# Fitting a nanobody to an immunity protein

The starting design is a 124-residue nanobody that rests all three of its binding loops, the CDRs, against strands and loops of its target, immunity protein 53 of a polymorphic toxin system from Actinoplanes xinjiangensis.

Starting design: QVQLVESGGSLVQPGGSLRLSCAASGRTLSNYVFGWFRQAPGKEREFVAAIFWGLADTNYADSAKGRFTLSRDNTKNTVYLQMNSLKPDDTAVYYCAAGTPGSGPMDPAKVQYWGQGTQVTVSS

Target: MRYLIFFETPDGGWRVPRQTLMTRLSTDWPGATLVPAAEMGVTRQRDVGWTYAEDGADIEGWSATDGSGISLEGDDDLTARFAAWYRSLVPDGITVRFSDEMYSFDVEVPAGASPGEVAELLRTS

Here is the predicted structure of the unmutated complex.
Amino acid sequence: MRYLIFFETPDGGWRVPRQTLMTRLSTDWPGATLVPAAEMGVTRQRDVGWTYAEDGADIEGWSATDGSGISLEGDDDLTARFAAWYRSLVPDGITVRFSDEMYSFDVEVPAGASPGEVAELLRTS
Amino acid sequence: QVQLVESGGSLVQPGGSLRLSCAASGRTLSNYVFGWFRQAPGKEREFVAAIFWGLADTNYADSAKGRFTLSRDNTKNTVYLQMNSLKPDDTAVYYCAAGTPGSGPMDPAKVQYWGQGTQVTVSS
């Protein structure tokens, strides 16, 4: 199941800068591996791609080209941790939403949400 | 309120291509999932493809993967379904659909807005 973490700004304003995302991936997720640029060229909707593995669990992540969200596919615990991390990159005043690829739920990820709080959103959605 | 008008349905030969259009009108289109469903005679309406306007995130039914491509045009408020390598089994009325995230817009029973449909016929 692929999950989506995203936000909208009514005035088309703030976005997660590509450089911020890449710097924070390397700093906060040691061992994350970027997807090669050649594989990224098959779609215009994805900008930064990465994989990460920990203790037998793995996850793949992709950023939206315009910096308004990410998609995550993999282990549920890693999903919750990456979603909480992405929320921390977005200013507190911006509403961040969490959904799945089937759009079966749409819930807010509160500013400062812990991985445990996001895991609860995932479990109860 | 969202209104949807499909166009582009036609008769094509097997192996041919066709592009369907869904012109959307309404407020806050960026908060809607837009999709294509299809219904062949005597069958239930089935999911084909969806795009969340805000992220341009796409999802495809297995029958569409590799052959159909969904895209959007912000300037025309239009969603496109490019259909390649068409087969007789693709013959159906194709419906544009819309719903908000969380409403279950990929379940035809939960779609919030339907277009009127456009006929696609694949025949030699």
């Amino acid at each position: 199941m692929r999950y989506l973490i995203f936000f909208e700004t009514p005035d088309g304003g703030w976005r997660v800068p590509r450089q911020t995302l890449m710097t924070r991936l390397s700093t906060d997720w040691p061992g994350a591996t970027l997807v090669p640029a050649a594989e990224m060229g098959v779609t215009r909707q994805r900008d930064v791609g990465w994989t990460y593995a920990e203790d037998g669990a793995d996850i793949e992540g992709w950023s939206a080209t315009d910096g308004s969200g990410i998609s995550l596919e993999g282990d549920d615990d890693l999903t919750a941790r990456f979603a909480a991390w992405y929320r921390s990159l977005v200013p507190d005043g911006i509403t961040v939403r969490f959904s799945d690829e089937m759009y079966s739920f749409d819930v807010e990820v509160p500013a400062g949400a812990s991985p445990g709080e996001v895991a609860e959103l995932l479990r109860t959605s | 309120q969202v209104q949807l008008v499909e166009s582009g349905g036609s008769l094509v030969q097997p192996g041919g291509s066709l592009r369907l259009s869904c012109a959307a009108s309404g407020r806050t289109l960026s908060n809607y999932v837009f999709g294509w469903f299809r219904q062949a005679p005597g069958k239930e309406r089935e999911f084909v493809a969806a795009i969340f306007w805000g992220l341009a995130d796409t999802n495809y039914a297995d029958s569409a993967k590799g052959r159909f491509t969904l895209s959007r045009d912000n300037t025309k408020n239009t969603v496109y379904l490019q259909m390649n390598s068409l087969k007789p089994d693709d013959t159906a009325v194709y419906y544009c659909a819309a719903g908000t995230p969380g409403s279950g817009p990929m379940d035809p029973a939960k779609v919030q807005y339907w277009g009127q449909g456009t006929q696609v016929t694949v025949s030699s």

Numbering runs sequentially along each chain, without an antibody scheme, and residues are the nanobody's unless marked as the target's. Val33, Phe52, Pro101, Pro105 and Met106 gather around target Tyr103, while Asp57 pairs with target Arg2. Nothing here is measured: structures and binding effects alike are computed.

Each mutant is built on the working design, the best one so far.

## Around target Arg2 and Tyr103

What does p.Asp57Gly do? In CDR2, Asp57 forms a salt bridge with target Arg2, touches target Leu4 and hydrogen-bonds to target Tyr103. The mutant is predicted to bind far more weakly. Glycine only grazes the arginine, the pose shifts, and Thr58 loses its backbone bond to that residue, suggesting that the aspartate anchors the loop.

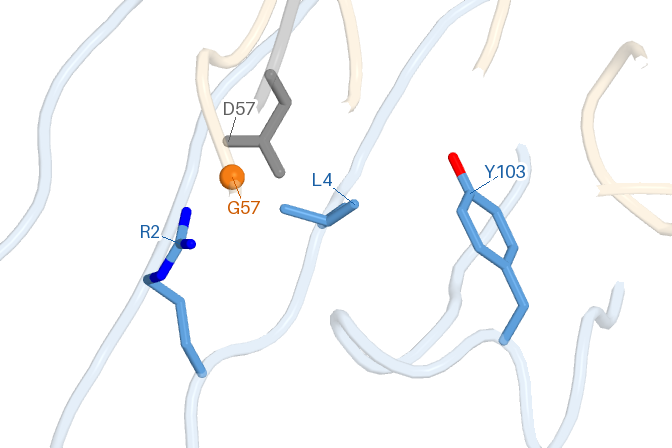
The p.Asp57Gly site, with the old side chain gray, the new one orange and target Arg2, Leu4 and Tyr103 blue. In every panel, a dashed line is a polar contact in that particular model; the text counts only contacts that most of the models share.

How does p.Pro105Gly fare in CDR3, where the proline lies against target Tyr103? It is expected to reduce affinity sharply. No reliable pose emerges, so the reason is a guess: glycine may cost both the ring contact and the loop's stiffness.

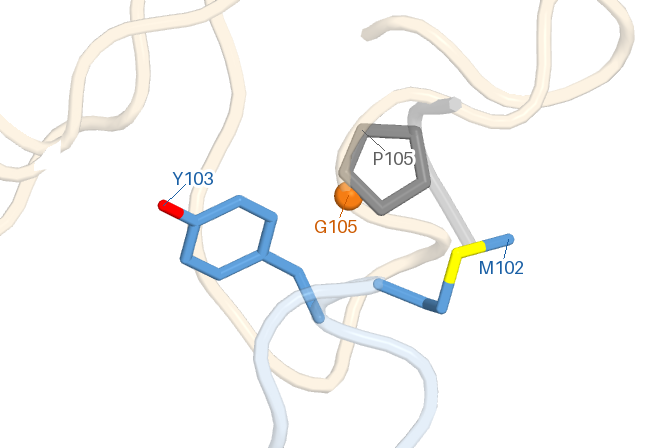
The p.Pro105Gly site with target Met102 and Tyr103.

What if p.Asp57Met replaces the partner of target Arg2 with a long, uncharged side chain? This is predicted to be deleterious. In a shifted pose, methionine touches target Arg2, Leu4 and Glu101, but those contacts apparently cannot replace the aspartate's salt bridge and hydrogen bond.

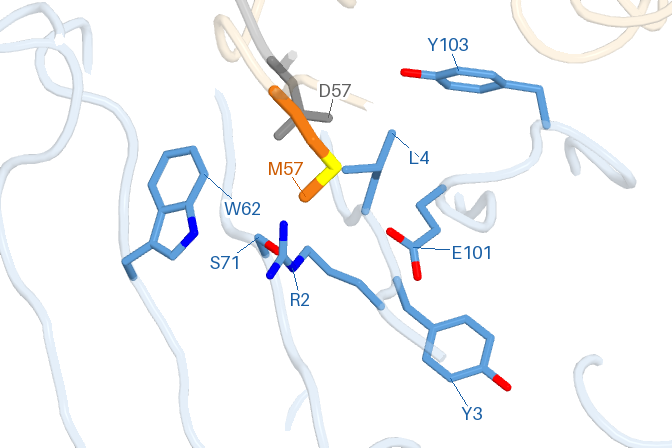
Target Arg2, Leu4, Glu101 and Tyr103 around p.Asp57Met.

Next door, Ala56 rests on target Gln45, so what follows from p.Ala56Gly? Binding is predicted to weaken. The glutamine contact nearly vanishes, and Asp57 loses its hydrogen bond to target Tyr103. Without the methyl group, the loop may be too loose to hold its neighbors in place.

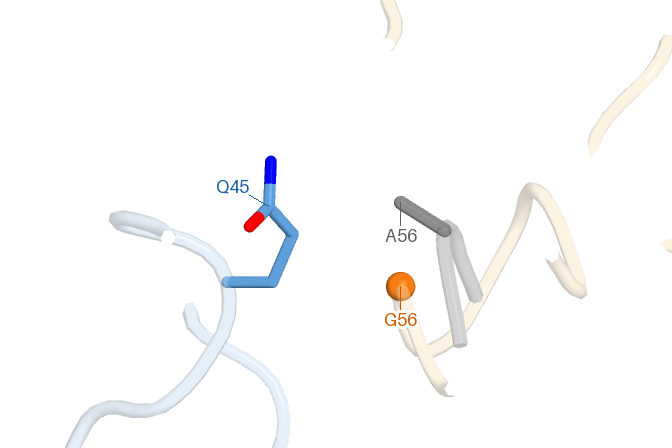
The p.Ala56Gly site beside target Gln45.

## CDR1 and CDR3

What happens when p.Asn31Ser and p.Met106Arg come together? Asn31 in CDR1 hydrogen-bonds to target Arg97, and Met106 in CDR3 lies against target Met102 and Tyr103. The pair is predicted to be neutral and is not kept. Ser31 bonds to target Glu8 instead, while Arg106 retains methionine's partners, perhaps through its long hydrocarbon stem. Their separate effects are unknown.

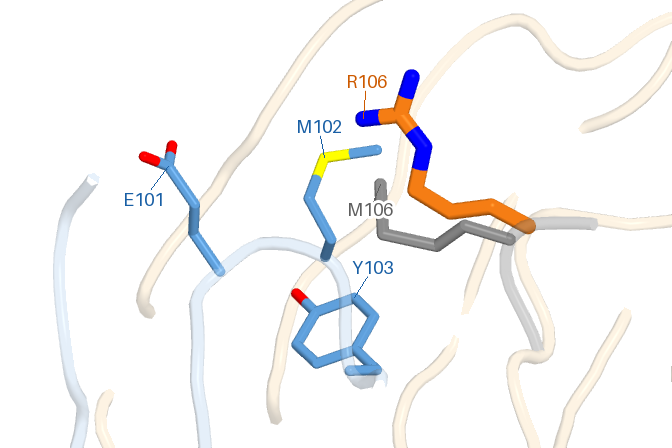
The p.Met106Arg site with target Glu101, Met102 and Tyr103.

How about p.Pro101Arg, at a CDR3 proline touching target Tyr103 and Asp106? It is expected to reduce affinity. Arginine reaches target Phe6 and forms salt bridges with target Glu8 and Asp106, but leaves the tyrosine and approaches the positive target Arg97, which loses its bond to Asn31. A long, charged side chain may cost more here than its salt bridges repay.

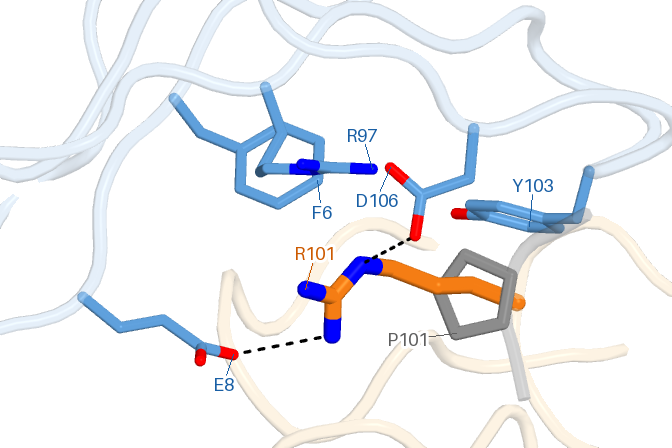
Target Phe6, Glu8, Arg97, Tyr103 and Asp106 around p.Pro101Arg.

Does p.Val33Ile matter, given that this CDR1 valine leans on target Tyr103? Predicted affinity is about the same, and valine stays. Isoleucine keeps the contact, and Gly104 gains a backbone bond to the tyrosine. The site seems to accept an extra carbon without rewarding it.

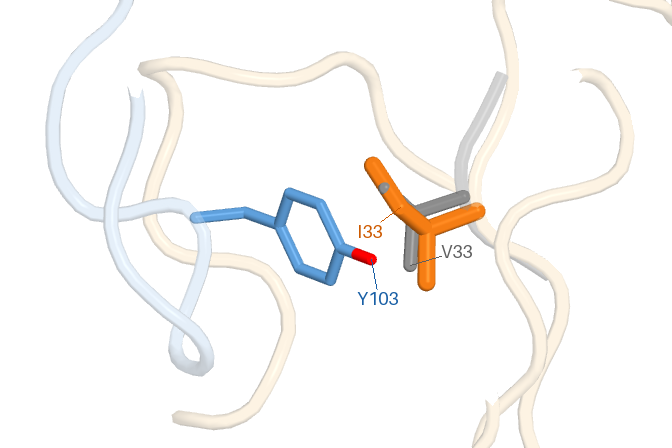
The p.Val33Ile site beside target Tyr103.

What does p.Pro101Val make of the proline's place against target Tyr103 and Asp106? This mutant is predicted to bind more tightly and becomes the working design. Valine stays on the tyrosine, the backbones of Asp57 and Gly104 gain hydrogen bonds to it, and Ser30 bonds to target Glu8. Unlike arginine, valine may release proline's backbone constraint while keeping a compact, nonpolar contact.

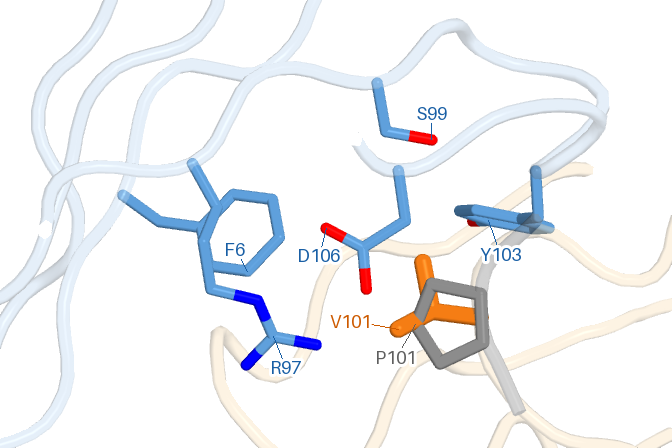
Target Phe6, Arg97, Ser99, Tyr103 and Asp106 around p.Pro101Val.

## The CDR2 tip and the CDR3 backbone

Leu55 in CDR2 touches target Phe6, so how does p.Leu55Phe play out? It is predicted to be deleterious. The ring contacts target Leu4, Phe6, Ala64, Gly69 and Ile70, yet Thr58 loses its backbone bond to target Arg2. The added bulk may nudge the loop out of position.

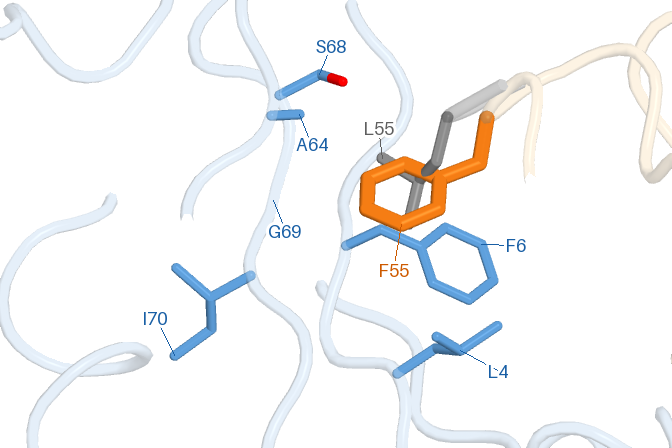
The p.Leu55Phe site among target Leu4, Phe6, Ala64, Gly69 and Ile70.

What comes of p.Gly102Ser, where the glycine's backbone bonds to that of target Tyr103? The mutant is predicted to bind much more weakly. Serine trades that bond for one to target Asp106, and CDR1 loses its hydrogen bonds to target Glu8 and Arg97. Even a small side chain seems to disturb the backbone pairing.

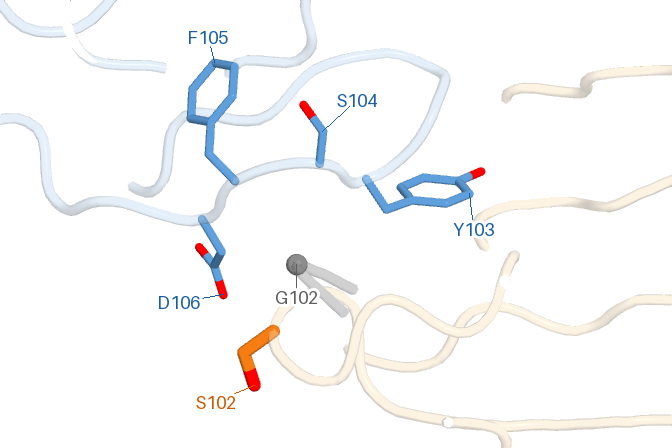
The p.Gly102Ser site along target Tyr103 through Asp106.

And p.Ala56Pro, at the alanine resting on target Gln45? It is predicted to be neutral, so alanine remains. Proline preserves the contact. Given the glycine result, a small nonpolar side chain that limits flexibility appears sufficient.

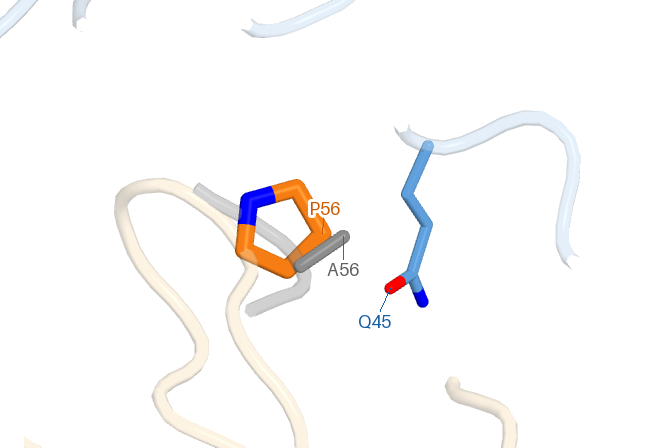
The p.Ala56Pro site beside target Gln45.

How does p.Gly102Asn affect the glycine paired with the backbone of target Tyr103? It is expected to reduce affinity greatly. Asparagine lies against target Asp106, the backbone pairing disappears, and Asp57 also loses its hydrogen bonds to the tyrosine. As with serine, the likely problem is that this position needs glycine's small size or backbone freedom.

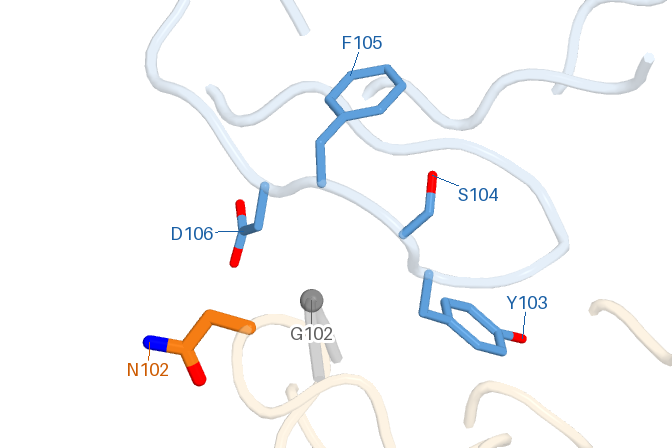
Target Tyr103 through Asp106 alongside p.Gly102Asn.

One residue along, what does p.Ser103Asp change? The serine only brushes target Tyr103. The substitution is predicted to be neutral and is left behind. Aspartate makes equally little contact, which probably explains why its charge is tolerated.

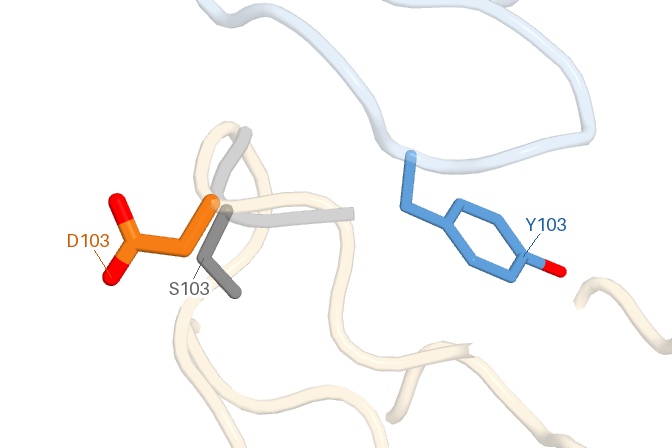
The p.Ser103Asp site near target Tyr103.

## Around target Phe6 and Glu8

What is the effect of p.Phe52Arg, at a CDR2 ring that meets target Phe6 and Tyr103? It is predicted to be strongly deleterious. The complex cannot be modelled with confidence, but a charge plausibly suits this aromatic patch poorly.

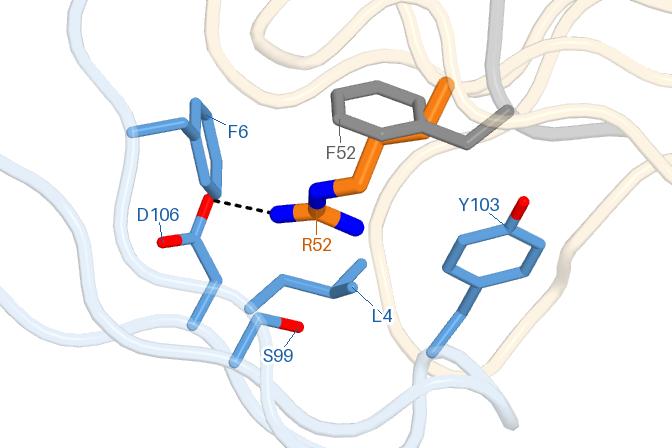
The p.Phe52Arg site with target Leu4, Phe6 and Tyr103.

What do p.Asn31Arg and p.Gly104Ser do together? Asn31 hydrogen-bonds to target Arg97, while Gly104 pairs backbone to backbone with target Tyr103. The combination is expected to enhance affinity, and both enter the working design. Arg31 forms salt bridges with target Glu8 and Asp106, Ser104 keeps the backbone bond, and Asn59 gains hydrogen bonds to target Arg2 and Tyr103. Like Arg101 earlier, Arg31 sits near target Arg97, but it may reach the acidic residues without sacrificing a nonpolar contact. Neither substitution is tested alone, so neither can claim the gain.

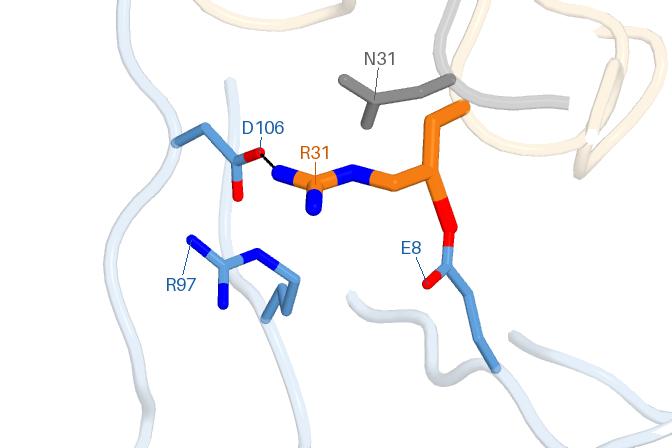
Target Glu8, Arg97 and Asp106 around p.Asn31Arg.

Where does p.Gly54Leu lead? This CDR2 glycine hydrogen-bonds to target Ser68 through its backbone. The mutant is predicted to bind more tightly and takes over as the working design. Leucine settles against target Phe6, Glu8 and Ser68, probably covering surface that glycine leaves open.

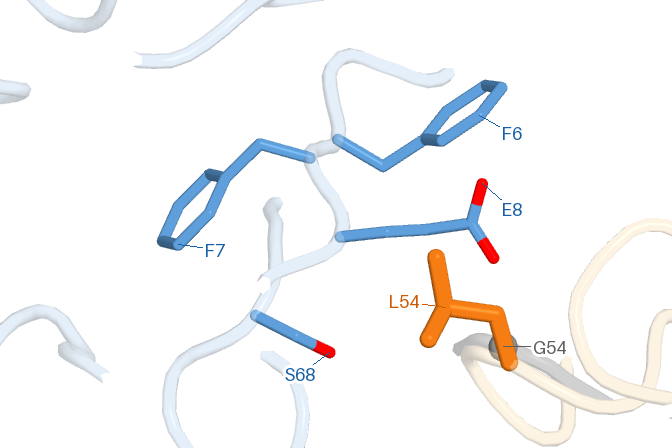
The p.Gly54Leu site with target Phe6, Phe7, Glu8 and Ser68.

What happens when p.Phe52Glu replaces the ring against target Phe6 and Tyr103 with an acid? Predicted affinity falls steeply. The pose shifts, glutamate forms a salt bridge with target Arg2, and Ser30 and Arg31 lose their hold on target Glu8. Since both charges fare badly, the position probably needs a hydrophobic side chain.

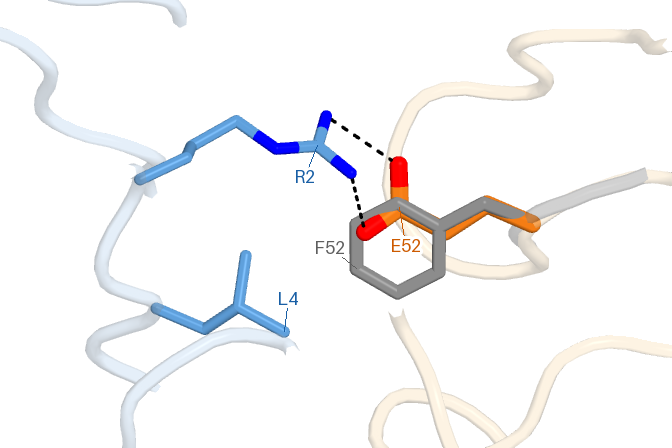
The p.Phe52Glu site with target Arg2 and Leu4, the old binder laid onto the new pose.

## The whole interface

The best design carries p.Asn31Arg, p.Gly54Leu, p.Pro101Val and p.Gly104Ser. It is predicted to bind far more tightly than the starting design, with a confidently modelled interface.

Final design: QVQLVESGGSLVQPGGSLRLSCAASGRTLSRYVFGWFRQAPGKEREFVAAIFWLLADTNYADSAKGRFTLSRDNTKNTVYLQMNSLKPDDTAVYYCAAGTVGSSPMDPAKVQYWGQGTQVTVSS

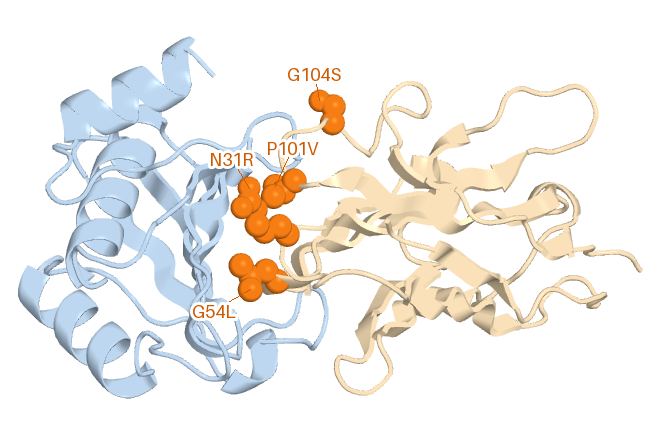
The final complex, with the target pale blue, the binder pale orange and side chains that differ from the start as orange spheres.

The predictions favor a nonpolar surround for target Tyr103 and Phe6, built from the ring of Phe52, Pro105, a compact Val101 and leucines at 54 and 55. They also favor glycine at 102, in a stretch through Ser104 that bonds to the backbone of target Tyr103. Beside this core, they prefer an acidic Asp57 facing target Arg2 and alanine or proline at 56. Arg31 facing target Glu8 and Asp106 is supported only in combination with Ser104.

The changes to avoid, by the same predictions, are charge at 52, phenylalanine at 55, arginine at 101, a side chain at 102, loss of the aspartate at 57, and glycine at 56 or 105. Added contacts seem to help most when they leave the existing anchors in place.